Interviewer: A lone tryptophan sits on a helix of our target, a DUF6074 family protein from Brevundimonas. The target's sequence is MAEMIPFPLAARRRFIDRQAAVALGMKADSGERHILRTVQQQADILLRKGVSPDRVHRESASLEAELRAALWRAVLTPGGAI

The starting antibody Fv is VH: QVQLQESGPGLVKPSETLSLTCTVSGFSNGFSFDHWVRQAPGKGLEWLGVIFPGGTAYYNTPFTSRLTISVDTSKNQFSLKLSSVTAADTAVYYCARIEKGSIEHWGQGTLVTVSS VL: EIVLTQSPDFQSVTPKEKVTITCRASQSIEGYLHWYQQKPDQSPKLLIKHVSTAESGIPSRFSGSGSGTDFTLTINSLEAEDAATYYCQQEPPNLVTFGQGTKLEIK

Predicted structure:
């Protein structure tokens, strides 16, 4: 069977930056849950589209890494403070 | 106020595991994540890795096979284990927390010497 | 992995002089370059984030600039308290790298 190859989740820069900003505004526990929930929601979408489980895992790992990197950068951005 | 303090043995034998704990007093106001940095005597800073609140960790490339960073939220602590140490691992080890608003908290550092 | 190379490794400087420290990355960085100051027997302190944005409370004599692979920290009128080692740092996704450091001493 031909494997469904999705648009890379890690390439969705605006989405990633937005979700990192949301997590930044939360307490650590809530922010962590938001990151993991975001990754799971995108993984579920890919599974429903017929993407293979192995590729869904790789895409999810890449998305999580980019979300966490964006969060790190946002922590140091002046507009992130109240 | 958030304060960090490193603790653990100051002397470790070659081939053994270096084990340190960072105890965090206080709670962060907003999202935060924690990391370990070391500095060999007379040398520069070397980043070891980061850990996020849920236990997801990322490591500097040279350390991926020897380094484990973990968190114990019940004790407000995070830890470092570095296996198979040599004299090259002798350093001051710092723990640090970065939180929203560009607020960084660093421990005072603890010297770990690897010697027979 | 991106390697950060600082220049000079060491400089002996006179108060009131302008000091320039450079950091060169082995490949282009998209503005995720930061500068730290470490005084003797102290923990590192963040000075400049995102190339040019000074941390709160940092004296105005410190400034950063640069893009691509070439970055500069400038101290426009050195003070005795600025004797320290300075590090550039960058962060690709979840990987942090420091430059080797530049030590400034007062003549």
């Amino acid at each position: 069977m031909a494997e469904m190859i999705p648009f890379p989740l890690a390439a969705r820069r605006r989405f990633i930056d937005r979700q990192a900003a949301v997590a930044l505004g939360m307490k650590a526990d809530s922010g962590e849950r938001h990151i993991l929930r975001t990754v799971q929601q995108q993984a579920d979408i890919l599974l429903r589209k017929g993407v293979s489980p192995d590729r869904v895992h790789r895409e999810s790992a890449s998305l999580e890494a980019e979300l966490r990197a964006a969060l790190w950068r946002a922590v140091l951005t002046p507009g992130g403070a109240i | 106020q958030v304060q960090l303090q490193e603790s653990g043995p100051g002397l470790v034998k070659p081939s053994e595991t270096l084990s340190l704990t960072c105890t965090v007093s206080g709670f962060s106001n907003g999202f935060s994540f924690d990391h370990w940095v070391r500095q060999a005597p007379g040398k520069g800073l070397e980043w070891l890795g980061v850990i996020f609140p849920g236990g997801t960790a990322y490591y500097n490339t040279p350390f991926t096979s020897r380094l484990t960073i973990s968190v114990d939220t019940s004790k407000n602590q995070f830890s470092l284990k570095l296996s198979s140490v040599t004299a090259a691992d002798t350093a001051v080890y710092y723990c640090a927390r970065i939180e929203k608003g560009s607020i960084e908290h660093w421990g005072q550092g603890t010297l770990v010497t690897v010697s027979s | 992995e991106i390697v950060l190379t600082q220049s000079p490794d060491f400089q002996s400087v006179t108060p009131k002089e302008k000091v320039t420290i450079t950091c060169r990355a082995s490949q282009s960085i998209e503005g995720y370059l930061h500068w730290y100051q470490q005084k003797p027997d102290q923990s590192p302190k963040l000075l400049i984030k995102h190339v040019s944005t000074a941390e709160s409370g940092i004296p105005s004599r410190f400034s950063g600039s640069g893009s691509g692979t070439d970055f500069t920290l400038t101290i426009n009128s050195l003070e005795a308290e600025d004797a320290a080692t300075y590090y550039c740092q960058q962060e690709p996704p979840n990987l942090v790298t420091f430059g080797q450091g530049t030590k400034l001493e007062i003549k």

How do they meet?

Designer: Trp72 lies against H:Phe33, H:His35, H:Val50, L:Glu91 and L:Val96. H: and L: mark the antibody's heavy and light chains, each numbered sequentially, and target residues have no prefix. On one side of the tryptophan, CDR-H2 meets Arg68; on the other, CDR-H3 hydrogen-bonds to the backbone of Val75 and Leu76. Structures and outcomes alike are computed rather than measured, with each effect resting on a prediction model's score for the interface.

Interviewer: What does H:F33L/L:I29V do?

Designer: Predicted binding is stronger, and this becomes the baseline. In CDR-H1, the smaller H:Leu33 keeps Trp72 but gives up Val75, which H:Phe31 picks up. L:Glu91 shifts its packing from Trp72 to Leu76. Light position 29 has no lasting target contact either way, though neither change is tested alone.

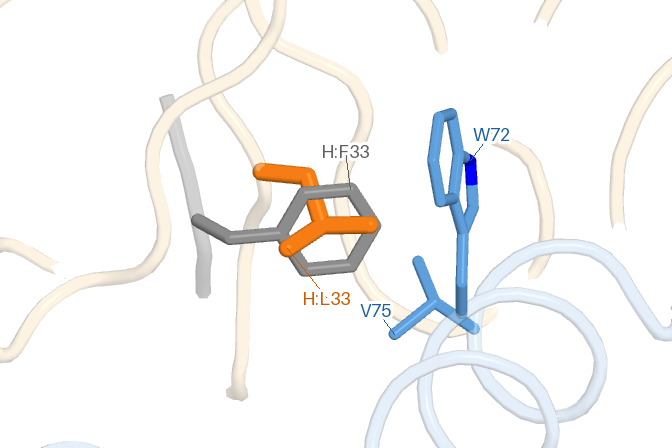
H:F33L beside Trp72 and Val75, with the old side chain gray, the new one orange and target residues blue. These views use one predicted model apiece and draw its polar contacts as dashes; the discussion ignores those that don't recur across predictions.

Interviewer: How about H:I98N/L:Y32V?

Designer: It is far inferior by the score. L:Tyr32 in CDR-L1 rests against Arg73, while H:Ile98 in CDR-H3 only grazes Val75 and Leu76. Valine may be too short to replace the ring, but the variant cannot be placed reliably, so its contacts are unknown.

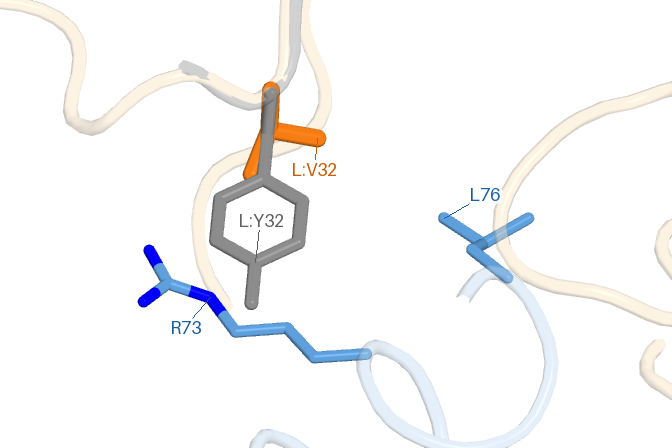
L:Y32V overlaid on the baseline pose, with Arg73 and Leu76.

Interviewer: And H:F31R/H:S102G?

Designer: Predicted binding is much weaker. In the baseline, H:Phe31 fits among Ala28, Leu71 and Val75, and H:Ser102 bonds to Val75's backbone and touches Leu76. No dependable complex emerges. Arginine probably suits that nonpolar patch poorly, and glycine may loosen CDR-H3.

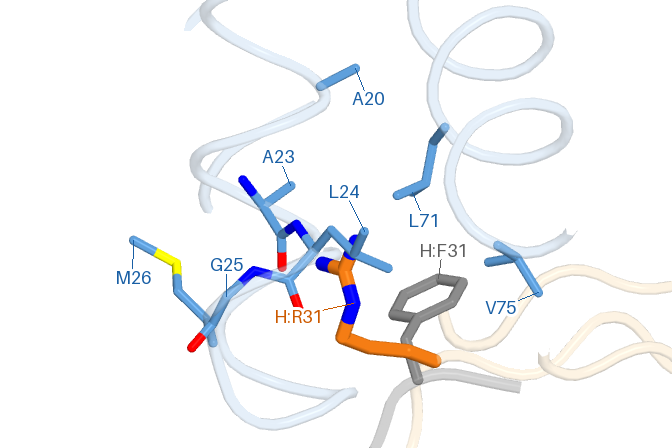
H:F31R overlaid on the baseline pose, near Leu24, Leu71 and Val75.

Interviewer: What happens with H:F52V/H:E99S?

Designer: By the score, it is greatly inferior. H:Phe52 lies against Arg68, whereas H:Glu99 hardly reaches Val75. A flat ring can cover an arginine side chain better than valine can, which might matter here, although the variant's placement is uncertain.

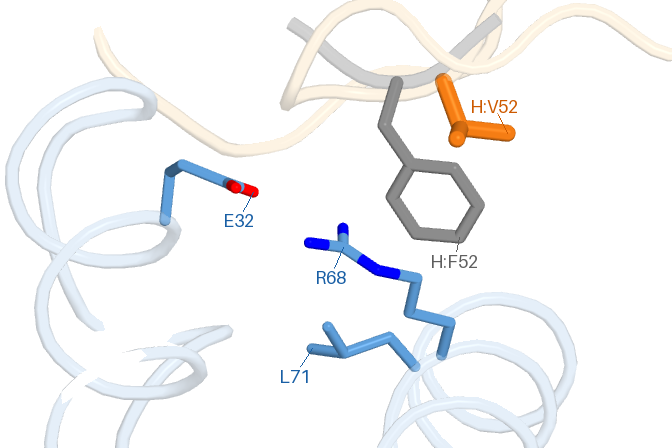
H:F52V with Glu32, Arg68 and Leu71.

Interviewer: What about H:T56A/H:G101N/L:N94W?

Designer: This variant is superior by the score, and all three changes carry forward. In CDR-L3, L:Asn94 has no persistent contact in the baseline, but tryptophan spans Ala65, Arg68, Ala69 and Trp72. L:Glu91 and L:Pro93 also gain packing against Trp72. H:Asn101 keeps glycine's backbone bond to Val75 and adds a hydrogen bond to Gly79's backbone. H:Ala56 still touches Arg68 but loses threonine's hydrogen bond. The added contacts plausibly outweigh that loss, though no single change can take the credit.

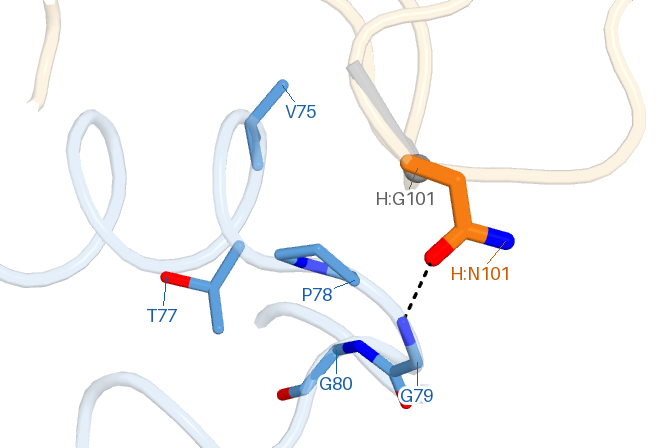
H:G101N with Val75, Pro78 and Gly79.

Interviewer: How does H:G54N/L:Y32D fare?

Designer: Its predicted binding is far weaker. H:Gly54 sits just within reach of Glu32, and L:Tyr32 now covers Arg73 and Leu76. Aspartate might complement the arginine's charge but cannot supply the ring's surface, and asparagine could crowd CDR-H2. There is no trustworthy pose to check either idea.

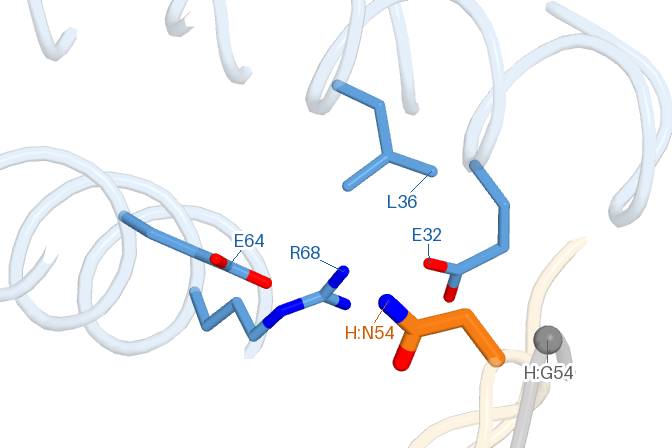
H:G54N with Glu32, Glu64 and Arg68.

Interviewer: And H:I98T/H:S102R?

Designer: Predicted binding is stronger, making this the new baseline. H:Arg102 keeps the backbone bond to Val75 and trades serine's hydrogen bond to Leu76's backbone for packing against that residue, perhaps through its long aliphatic stem. H:Thr98, like isoleucine, only brushes Val75 and Leu76. H:His35 and L:Glu91 lose their Trp72 contacts, so the contacts do not fully explain the gain.

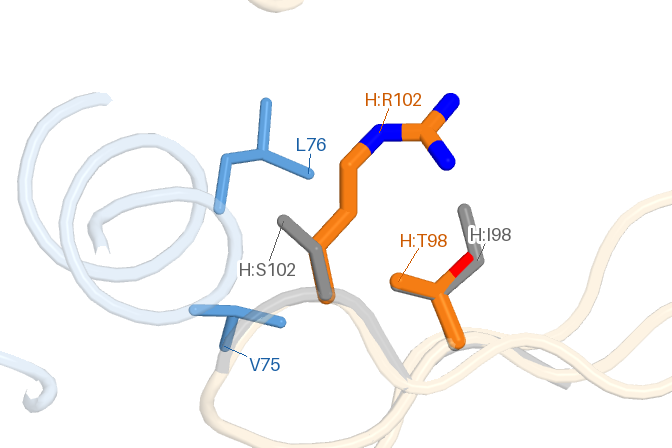
H:I98T/H:S102R with Val75 and Leu76.

Interviewer: What comes of H:N29L/L:E91Y?

Designer: The pair is far inferior by the score. H:Asn29 touches Lys27 and bonds backbone to backbone with Ala28; leucine holds neither. L:Glu91 leans on Leu76, whereas tyrosine merely skims Trp72. The pose shifts, H:Phe31 loses Val75, and H:Asn101 loses both hydrogen bonds, suggesting that the disturbance spreads across the interface.

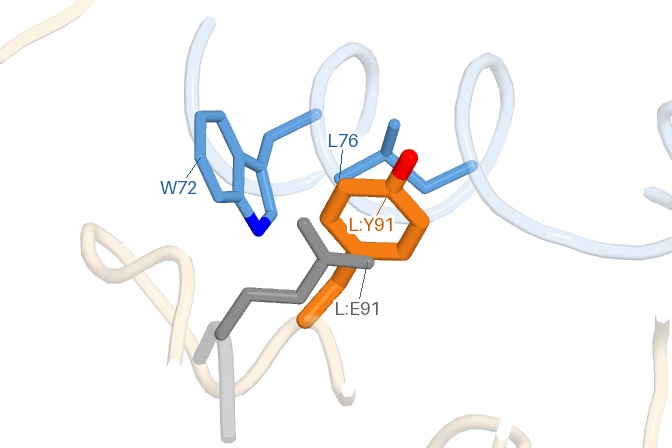
L:E91Y with Trp72 and Leu76.

Interviewer: How about H:F52Y/L:W94I?

Designer: Binding is predicted to be much weaker. H:Tyr52 keeps Arg68, adds a hydrogen bond to its backbone and reaches Leu71. But L:Ile94 retains only Trp72, giving up Ala65, Arg68 and Ala69. Losing that coverage of the helix may outweigh the gains, although tyrosine could carry its own cost.

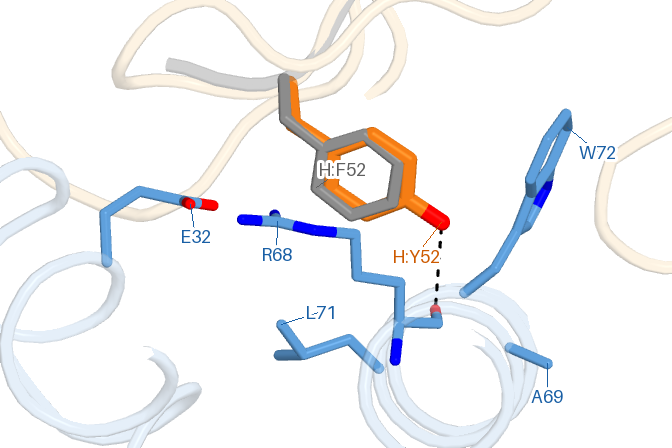
H:F52Y with Arg68, Leu71 and Trp72.

Interviewer: What does H:N29L/H:R102A/L:W94G do?

Designer: It comes out greatly inferior by the score. The replaced residues hold three areas: Lys27 and Ala28, Val75 and Leu76, and the helix face around Trp72. The new arrangement is unresolved, but alanine and glycine presumably remove much of the packing.

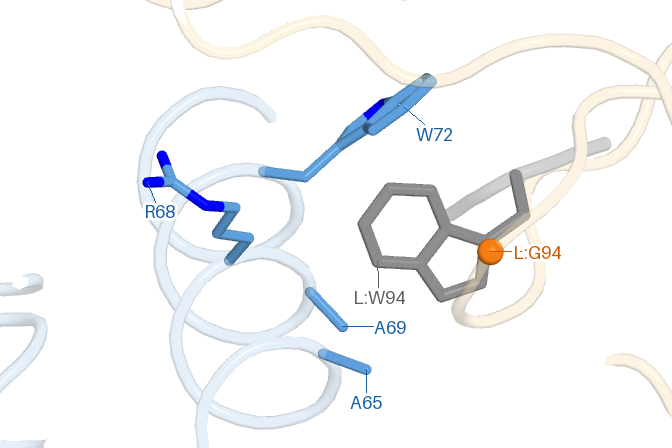
L:W94G with Ala65, Arg68, Ala69 and Trp72.

Interviewer: And H:F52N/H:R102K/L:P93D?

Designer: Predicted binding is far weaker. L:Pro93 nestles against Ala69, Trp72 and Arg73, and aspartate would put a charge there while relaxing the loop. Asparagine removes the ring beside Arg68. Lysine seems a milder change beside Leu76, but with three changes and no reliable pose, it cannot be cleared.

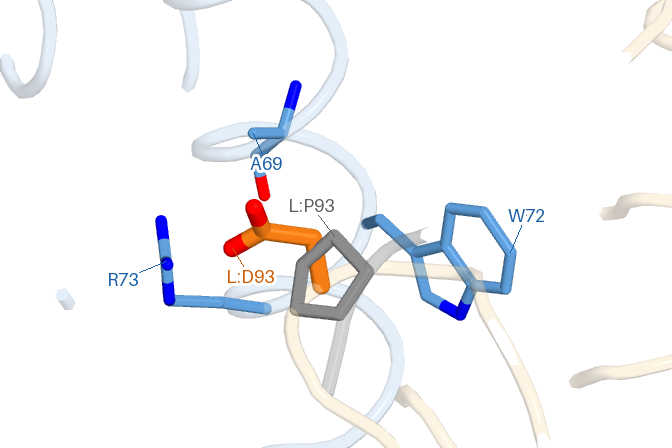
L:P93D overlaid on the baseline pose, with Ala69, Trp72 and Arg73.

Interviewer: Where does H:F31Y/H:R102A/L:W94P land?

Designer: It is far inferior by the score. H:Tyr31 keeps Leu24, Leu71 and Val75, adding Ala28 and a hydrogen bond to Glu32. However, H:Ala102 scarcely reaches Leu76 and lacks the Val75 bond, while L:Pro94 only grazes Trp72. Bonds to Ala28 and Gly79 also disappear. These losses probably dominate.

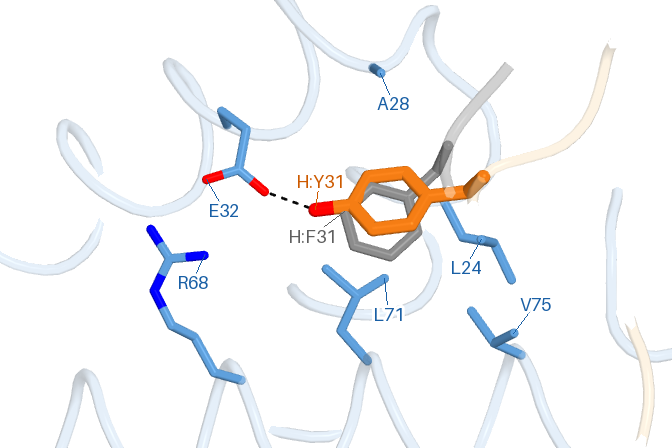
H:F31Y with Leu24, Ala28, Glu32, Leu71 and Val75.

Interviewer: What about H:F31Y/H:R102V?

Designer: Much weaker binding is predicted, even with L:Trp94 retained. No convincing pose forms. The hydroxyl may sit awkwardly in phenylalanine's nonpolar patch, or branched valine may disturb the hold on Val75 and Leu76; the two cannot be separated.

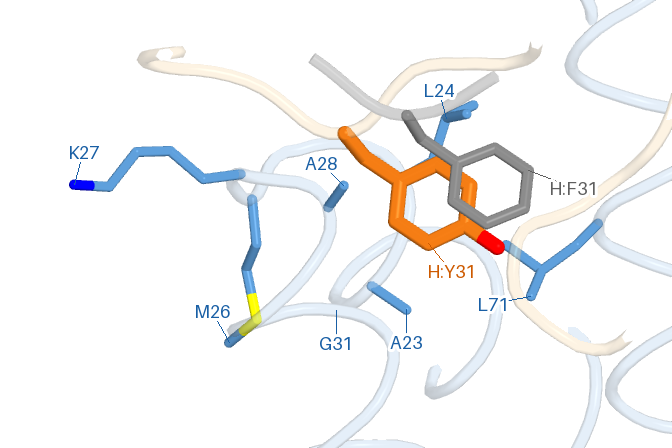
H:F31Y with Leu24, Lys27, Ala28 and Leu71.

Interviewer: How does H:L33Q/H:G54Y compare?

Designer: By the score, it is far inferior. Glutamine puts a polar amide where leucine meets Trp72, and tyrosine adds bulk where glycine approaches Glu32. Either might disrupt the fit, but the modelled complex is too uncertain to tell.

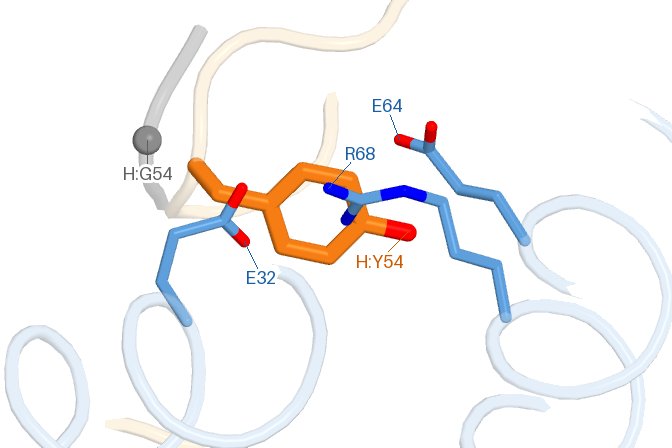
H:G54Y overlaid on the baseline pose, with Glu32, Glu64 and Arg68.

Interviewer: And H:N29T/H:A56P/H:Y58Q?

Designer: Predicted binding is weaker, so the baseline stands. H:Thr29 preserves the backbone bond to Ala28 but loses Lys27. H:Pro56 meets Arg68 more fully than alanine does, while H:Gln58 gives up tyrosine's contact with it. Proline's packing seems not to repay those losses.

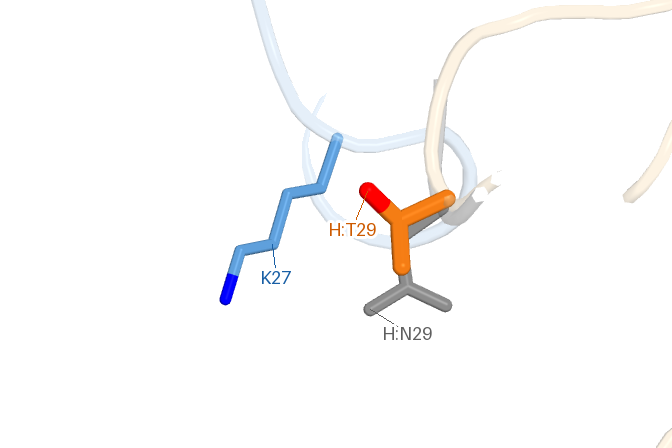
H:N29T with Lys27.

Interviewer: Which design is best overall?

Designer: The one carrying H:F33L/H:T56A/H:I98T/H:G101N/H:S102R and L:I29V/L:N94W. Its predicted binding is far stronger than the starting design's, and its interface is modelled with confidence. Its sequence is VH: QVQLQESGPGLVKPSETLSLTCTVSGFSNGFSLDHWVRQAPGKGLEWLGVIFPGGAAYYNTPFTSRLTISVDTSKNQFSLKLSSVTAADTAVYYCARTEKNRIEHWGQGTLVTVSS VL: EIVLTQSPDFQSVTPKEKVTITCRASQSVEGYLHWYQQKPDQSPKLLIKHVSTAESGIPSRFSGSGSGTDFTLTINSLEAEDAATYYCQQEPPWLVTFGQGTKLEIK

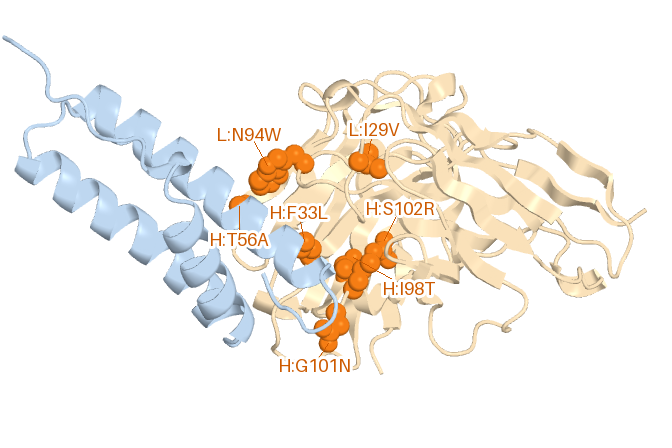
The final complex, with the target pale blue, the binder pale orange and side chains that differ from the start as orange spheres.

Interviewer: So what does this target want from a binder?

Designer: The predictions favor broad nonpolar coverage around Trp72, from L:Trp94, L:Pro93 and H:Leu33, supported by H:Val50 and framework H:Trp47. They favor H:Phe31 against Leu24, Leu71 and Val75, and the aromatic H:Phe52 and H:Tyr58 beside Arg68. At the edges, they favor hydrogen bonds to the target's backbone: H:Asn29 to Ala28, H:Asn101 to Val75 and Gly79, and H:Arg102 to Val75, with its long side chain available to Leu76.

Because every variant combines changes, these preferences are inferences. The predictions argue against shrinking L:Trp94 or H:Arg102, removing the rings at H:Phe52 or L:Tyr32, enlarging H:Gly54, and putting polar or charged groups into the nonpolar contacts. An extra hydrogen bond does not appear to make up for losing broad packing along the helix.